# Fitting a nanobody to a Sebaldella zinc ribbon protein

This site on a putative zinc ribbon domain-containing protein from Sebaldella poses a mixed chemical problem. Its helices expose aromatic and aliphatic side chains, while neighbouring loops present charges and backbone groups that are costly to bury without a partner. A binder must accommodate both. All structures and binding effects described here are inferred by computation, and none is measured.

Target sequence: MAEKICQSCAMTLNEEKYHGTNNDGSKNEDYCIFCFKDGDFTYEITMNEMVDKGIDFLKRFGGLNDKNREGIREILNIMYSGLKRWIE

Starting nanobody: QVQLQESGGGLVQAGSSLRLACAATGSSFRFNLMGWYRQAPGKQRGMVAIIFRFGNTFYADSVKGRFTISRDNAKNTVYLQMNSLKPEDTATYYCHAATFMAPDDDGDSFNYWGQGTQVTVSS

This is the structural model for those sequences.
């Protein structure tokens, strides 16, 4: 897969305008504009908190139930744990 | 402008099959999450099946074993194969696609819904 994704939130980085910005204003190659701006992350959270927000997102649209919660949490953990921001 | 275009709905007899398709157009995004939801009159919209970009799937209990969700990432298209249809499956079926699952305050920036396709199952 040659598709670029944000190394913080997994958003697809297909278009220049969605790339984050470095301290000098240049395009950041790893992170999207919603996660990384002016050389810094736009929010401070743990990976577990990112996973919890993904769970809340699915709950809002009715995609979450008692039977799928832990499976979805596991998939989100796998997805985020492979991204540069969360690897350590 | 991203648009989700659903197809494949209709009126069928109980026990029949239908295949729904939903193609995303107007964007180069590959969606991290796609899915099908349904709403019957007087009920809240509920999840039928969801699929993640990497192929992991989850189903409502009421459709497990009868419905199969799949996706074609190259075409930005999600499908729902509906077998052994029952009158209880009668609903408007909505396609859903989302690119962004990070913490954001507006929640809707890359979260899209189709206009819905009617599935009616007569006994």
């Amino acid at each position: 897969m040659a598709e670029k994704i944000c190394q913080s939130c997994a958003m697809t980085l297909n278009e220049e305008k969605y790339h984050g910005t470095n301290n000098d204003g240049s395009k950041n190659e790893d992170y999207c504009i919603f996660c990384f701006k002016d050389g810094d992350f736009t929010y401070e959270i743990t990976m577990n908190e990112m996973v919890d927000k993904g769970i809340d997102f699915l709950k809002r649209f009715g995609g979450l139930n008692d039977k799928n919660r832990e499976g979805i949490r596991e998939i989100l953990n796998i997805m985020y744990s492979g991204l540069k921001r969360w690897i350590e | 402008q991203v648009q989700l275009q659903e197809s494949g709905g209709g009126l069928v007899q109980a026990g029949s099959s239908l295949r729904l398709a939903c193609a995303a157009t107007g964007s180069s995004f590959r969606f991290n999450l796609m899915g099908w939801y349904r709403q019957a009159p007087g009920k809240q919209r509920g999840m039928v099946a969801i699929i993640f970009r990497f192929g992991n799937t989850f189903y409502a209990d009421s459709v497990k074993g009868r419905f199969t969700i799949s996706r074609d990432n190259a075409k930005n298209t999600v499908y729902l194969q509906m077998n052994s249809l029952k009158p209880e499956d009668t609903a408007t079926y909505y396609c859903h696609a989302a690119t962004f699952m990070a913490p954001d305050d507006d929640g809707d920036s890359f979260n899209y819904w189709g206009q819905g396709t009617q599935v009616t199952v007569s006994s």

Numbering runs sequentially along each chain and follows no antibody scheme. Each variant is made from, and compared with, the incumbent, the best design so far.

1. F52Y, F58L and D108T together are predicted to be damaging. In the binder's CDR2, Tyr52 trades target Ile72 for Leu76, and Leu58 gives up target Gly71 and Ile75. Binder residue 108 has no stable contact in either form. Altered packing on the helix may be responsible, and the starting design stays.

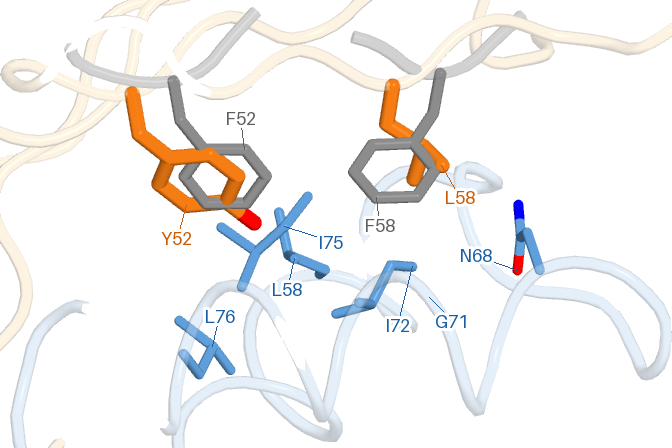
F52Y and F58L beside target Asn68, Ile72, Ile75 and Leu76, with old side chains gray, new ones orange and target residues blue. In every panel, a dashed line is a polar contact in that particular model; the text follows the consensus of the predictions, so the two can differ.

2. F58L alone is predicted to be neutral and is not kept. Leucine holds target Ile72 and Ile75 but lacks the ring's contacts with Asn68 and Gly71. The previous loss therefore probably involves F52Y, D108T or the combination.

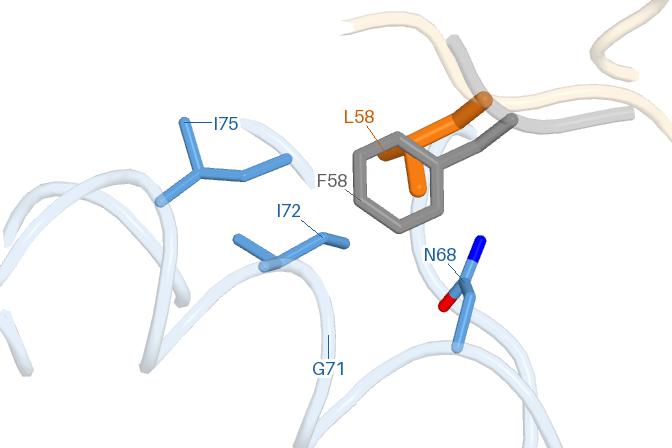
F58L with target Asn68, Gly71, Ile72 and Ile75.

3. With F58S, computed binding is about unchanged, and the incumbent stands. Serine replaces the ring's broad packing with a hydrogen bond to target Asn68 and a contact with Ile72. A residue can touch much of a helix and still be dispensable.

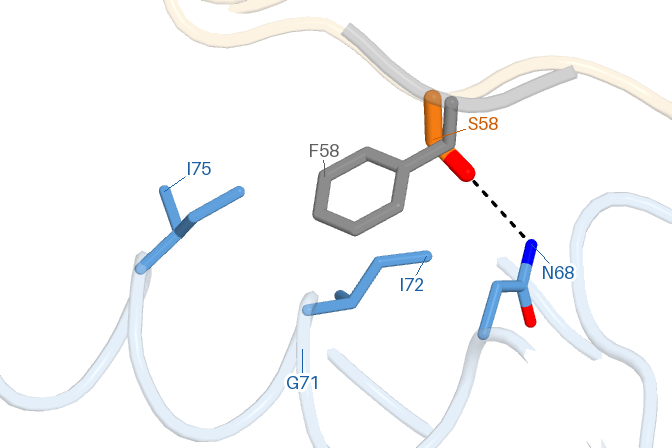
F58S near target Asn68 and Ile72.

4. S28N, F58A and F100L are predicted to be tolerated, without gain, and are set aside. Binder Asn28 keeps its backbone hydrogen bond to target Asn14, while the side-chain bond shifts to Glu15. Binder Ala58 retains only target Ile72, and Leu100 rests on target Phe57, which the phenylalanine merely grazes.

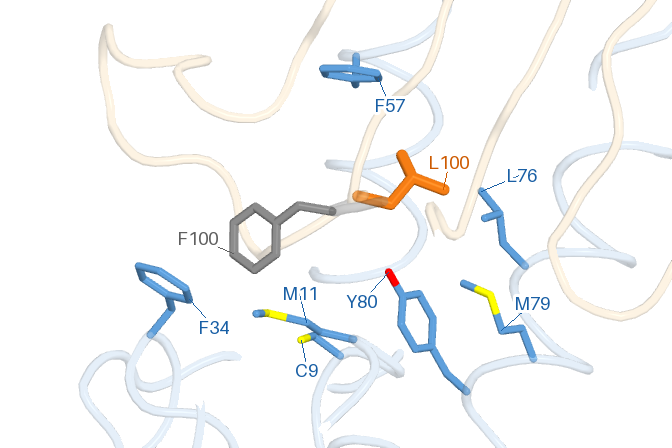
F100L among target Met11, Phe34, Phe57 and Met79.

5. S28G leaves computed binding essentially level and is not adopted. Glycine loses the side-chain hydrogen bond to target Asn14 but preserves the backbone one, suggesting that the serine hydroxyl adds little.

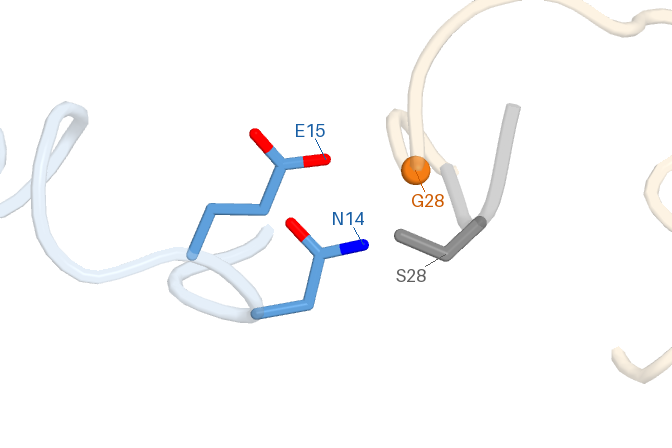
S28G beside target Asn14 and Glu15.

6. F29E is expected to enhance affinity. In CDR1, phenylalanine leans only on target Tyr18. Glutamate keeps that contact, lies along the target loop, and hydrogen bonds to Thr12 and the backbone of Leu13, Asn14 and Glu15. Backbone NH groups suit a carboxylate, which plausibly outweighs repulsion from nearby target Glu15. This variant becomes the incumbent.

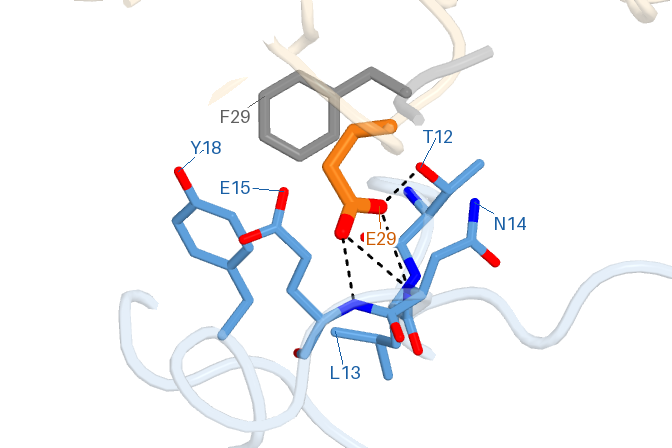
F29E with target Thr12, Leu13, Asn14, Glu15 and Tyr18.

7. E29F, F58D and G107S bring a predicted loss and are discarded. Binder Phe29 contacts target Met11 and Tyr18 but forfeits the loop hydrogen bonds. Binder Asp58 engages only target Asn68, and residue 107 remains peripheral. Given variant 6, the reversal at 29 is the likeliest cause.

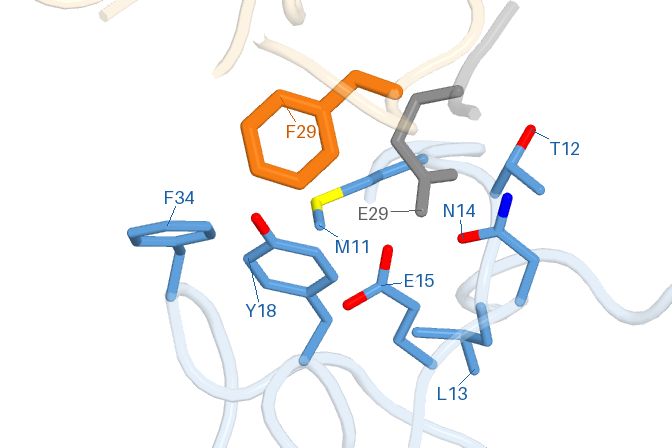
E29F with target Met11, Thr12, Asn14 and Tyr18.

8. T99I, D104P and D106R are predicted to be advantageous. These CDR3 positions go from little or no contact to packing: Ile99 on target Met11, Pro104 on target Tyr43 and Arg106 on target Phe34. Covering nonpolar surface while shedding two carboxylates may explain the gain, though the individual shares are unknown. All three carry forward.

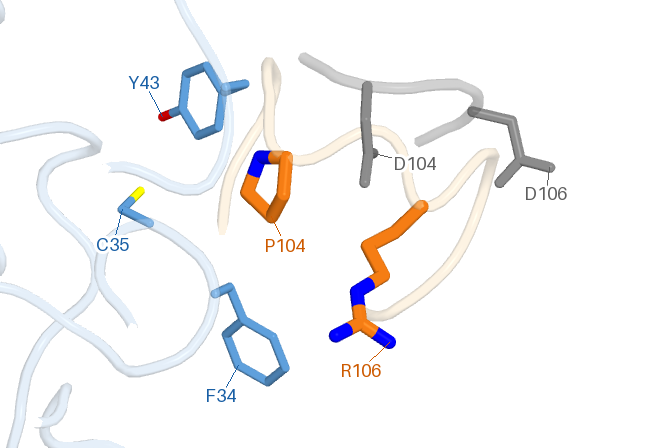
D104P and D106R near target Phe34 and Tyr43, with the old binder superimposed on the new pose.

9. With N56R, F100L and G107A, computed binding goes up. Binder Arg56 keeps asparagine's contact with target Ile75 and adds a salt bridge to Glu74. Binder Leu100 preserves packing on target Met11 and Phe34, while Ala107 reaches target Phe57, where glycine has no lasting contact. The charge pair and added methyl are both plausible contributors. All three replacements enter the incumbent.

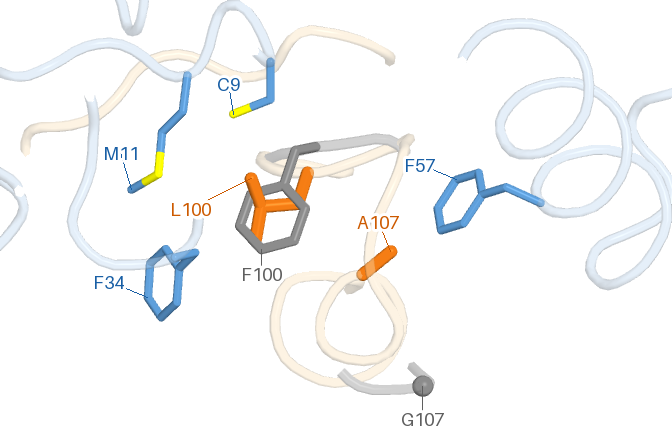
F100L and G107A with target Met11, Phe34 and Phe57.

10. S28N, E29Q and R30Y are predicted to be strongly deleterious and are dropped. Binder Asn28 loses target Glu15. Binder Gln29 bonds to the backbone of target Thr12 in place of Leu13, Asn14 and Glu15. Binder Tyr30 still touches target Glu3 but lacks arginine's salt bridge to it and backbone bond to Thr12. Removing both charges seems to dismantle CDR1's polar network.

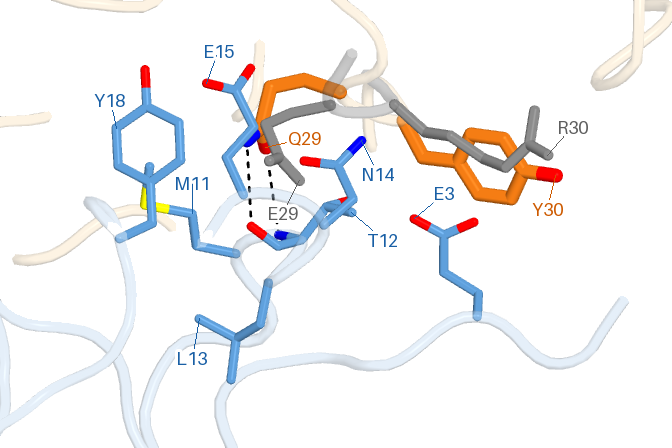
E29Q and R30Y near target Glu3, Thr12, Asn14 and Tyr18.

11. R56S, A102F and A107S give a large predicted loss, so the incumbent stays. Binder Ser56 cannot form the salt bridge to target Glu74, while Ser107 still meets target Phe57. Binder Phe102 spreads beyond target Lys53 onto Tyr43, Ile45 and Met50, yet binder Glu29 loses part of its loop contact. Extra packing in one place may come at a price in another.

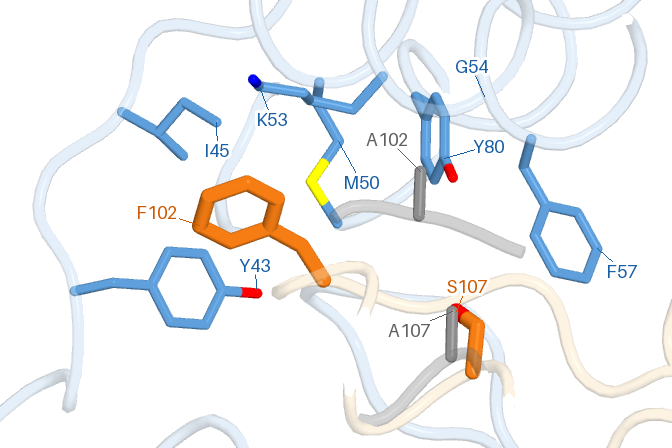
A102F and A107S among target Tyr43, Met50, Lys53 and Phe57.

12. N32G, F58Y and D108S are expected to reduce affinity sharply and are rejected. Binder Tyr58 adds hydrogen bonds to the backbone of target Gly71 and Ile72. However, binder residue 108 loses its salt bridge to target Arg60, and Arg56 its bridge to target Glu74. Binder Gly32 abandons faint contacts around target Ala10 and may loosen CDR1.

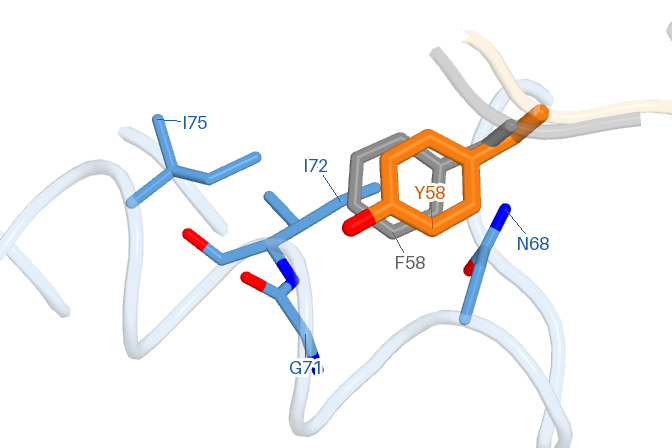
F58Y beside target Asn68, Gly71, Ile72 and Ile75.

13. With R30W, F54P and F58A, computed binding goes down steeply, and none is kept. Binder Trp30 packs against target Thr12 but loses the hydrogen bond there and the salt bridge to Glu3. Binder Pro54 leaves target Met79, and Ala58 holds only target Ile72. Since Ala58 is tolerated in variant 4, suspicion falls on the other two replacements.

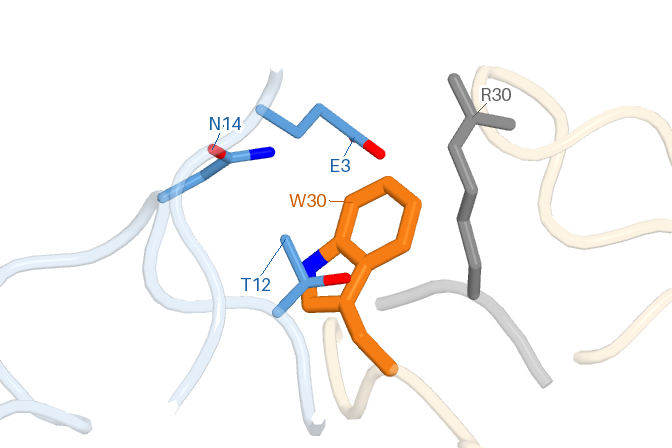
R30W with target Glu3, Thr12 and Asn14.

14. A107S alone is predicted to be neutral, and alanine stays. Either small side chain sits against target Phe57. This points to R56S, A102F or their combined effect as the source of the loss in variant 11.

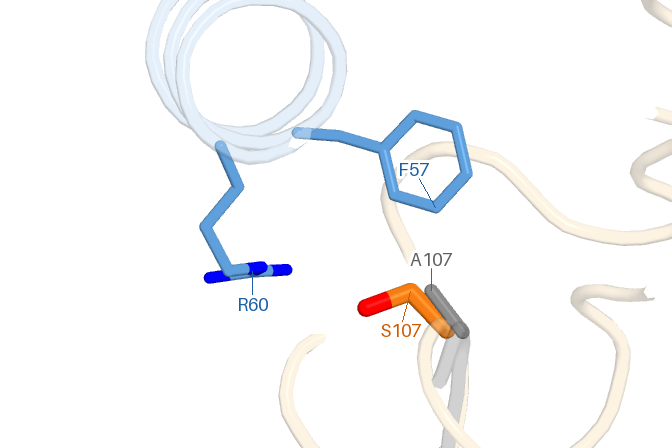
A107S near target Phe57 and Arg60.

15. F58V, A102L and P103G are predicted to be severely damaging, leaving the incumbent in place. Binder Val58 loses target Gly71, Leu102 loses target Lys53, and Gly103 only brushes target Tyr43, against which proline packs. Salt bridges to target Glu74 and Lys67 also disappear. More bulk at 102 and more flexibility at 103 may reshape CDR3.

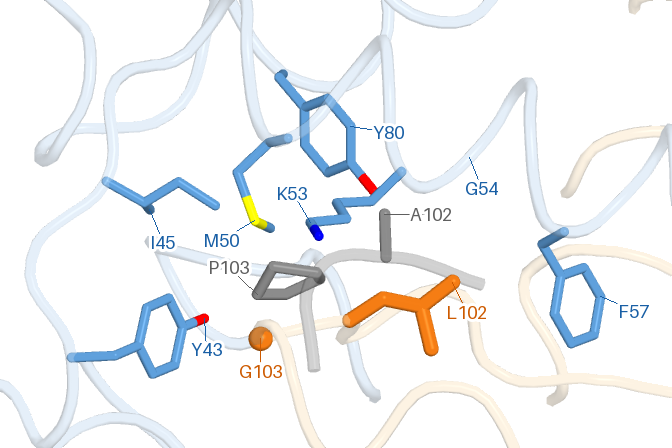
A102L and P103G among target Tyr43, Ile45, Met50 and Lys53.

16. E29N yields a predicted loss and is not retained. Asparagine touches only target Tyr18, losing glutamate's hydrogen bonds to the loop, probably because it is shorter and uncharged. Binder Arg56 also loses its bridge to target Glu74, which the local contacts do not explain.

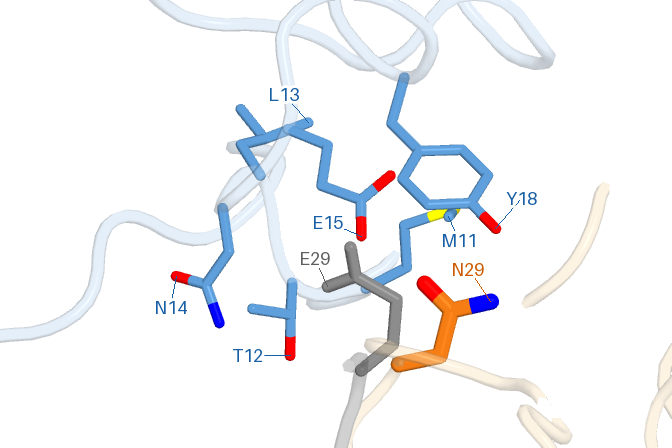
E29N with target Thr12, Leu13, Asn14, Glu15 and Tyr18.

The best design is variant 9, carrying F29E, N56R, T99I, F100L, D104P, D106R and G107A. It shows a large predicted gain over the start, and its interface is modelled with confidence.

Final nanobody: QVQLQESGGGLVQAGSSLRLACAATGSSERFNLMGWYRQAPGKQRGMVAIIFRFGRTFYADSVKGRFTISRDNAKNTVYLQMNSLKPEDTATYYCHAAILMAPPDRADSFNYWGQGTQVTVSS

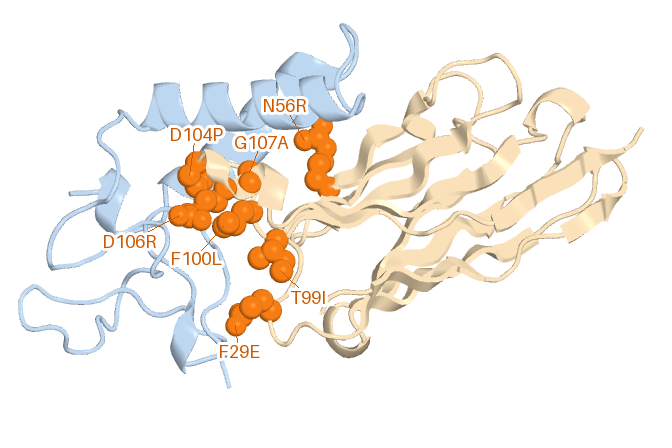
The final complex, with the target pale blue, the binder pale orange and side chains that differ from the start as orange spheres.

The predictions favor a binder that combines nonpolar packing with well-placed charges. The clearest preference is glutamate at binder position 29, bonding to the target loop from Thr12 to Glu15, where phenylalanine and asparagine each do worse. Binder Arg30, Arg56 and Asp108 pair with target Glu3, Glu74 and Arg60 respectively, although their support comes only from combined replacements.

For packing, the favored CDR3 places Ile99, Leu100 and Arg106 over target Met11 and Phe34, Pro103 against target Tyr43, and a small residue at 107 against target Phe57. Binder Phe52 and Phe54 cover target Ile72, Ile75 and Met79. Framework Tyr37 and Trp113 meet target Phe61 but are never varied. Binder positions 28 and 58 appear permissive, accepting smaller side chains.

The predictions disfavor removing the CDR1 charges or breaking the salt bridges. With less certainty, because the replacements come in groups, they also disfavor bulk at binder position 102, proline at 54, and glycine at 32 or 103.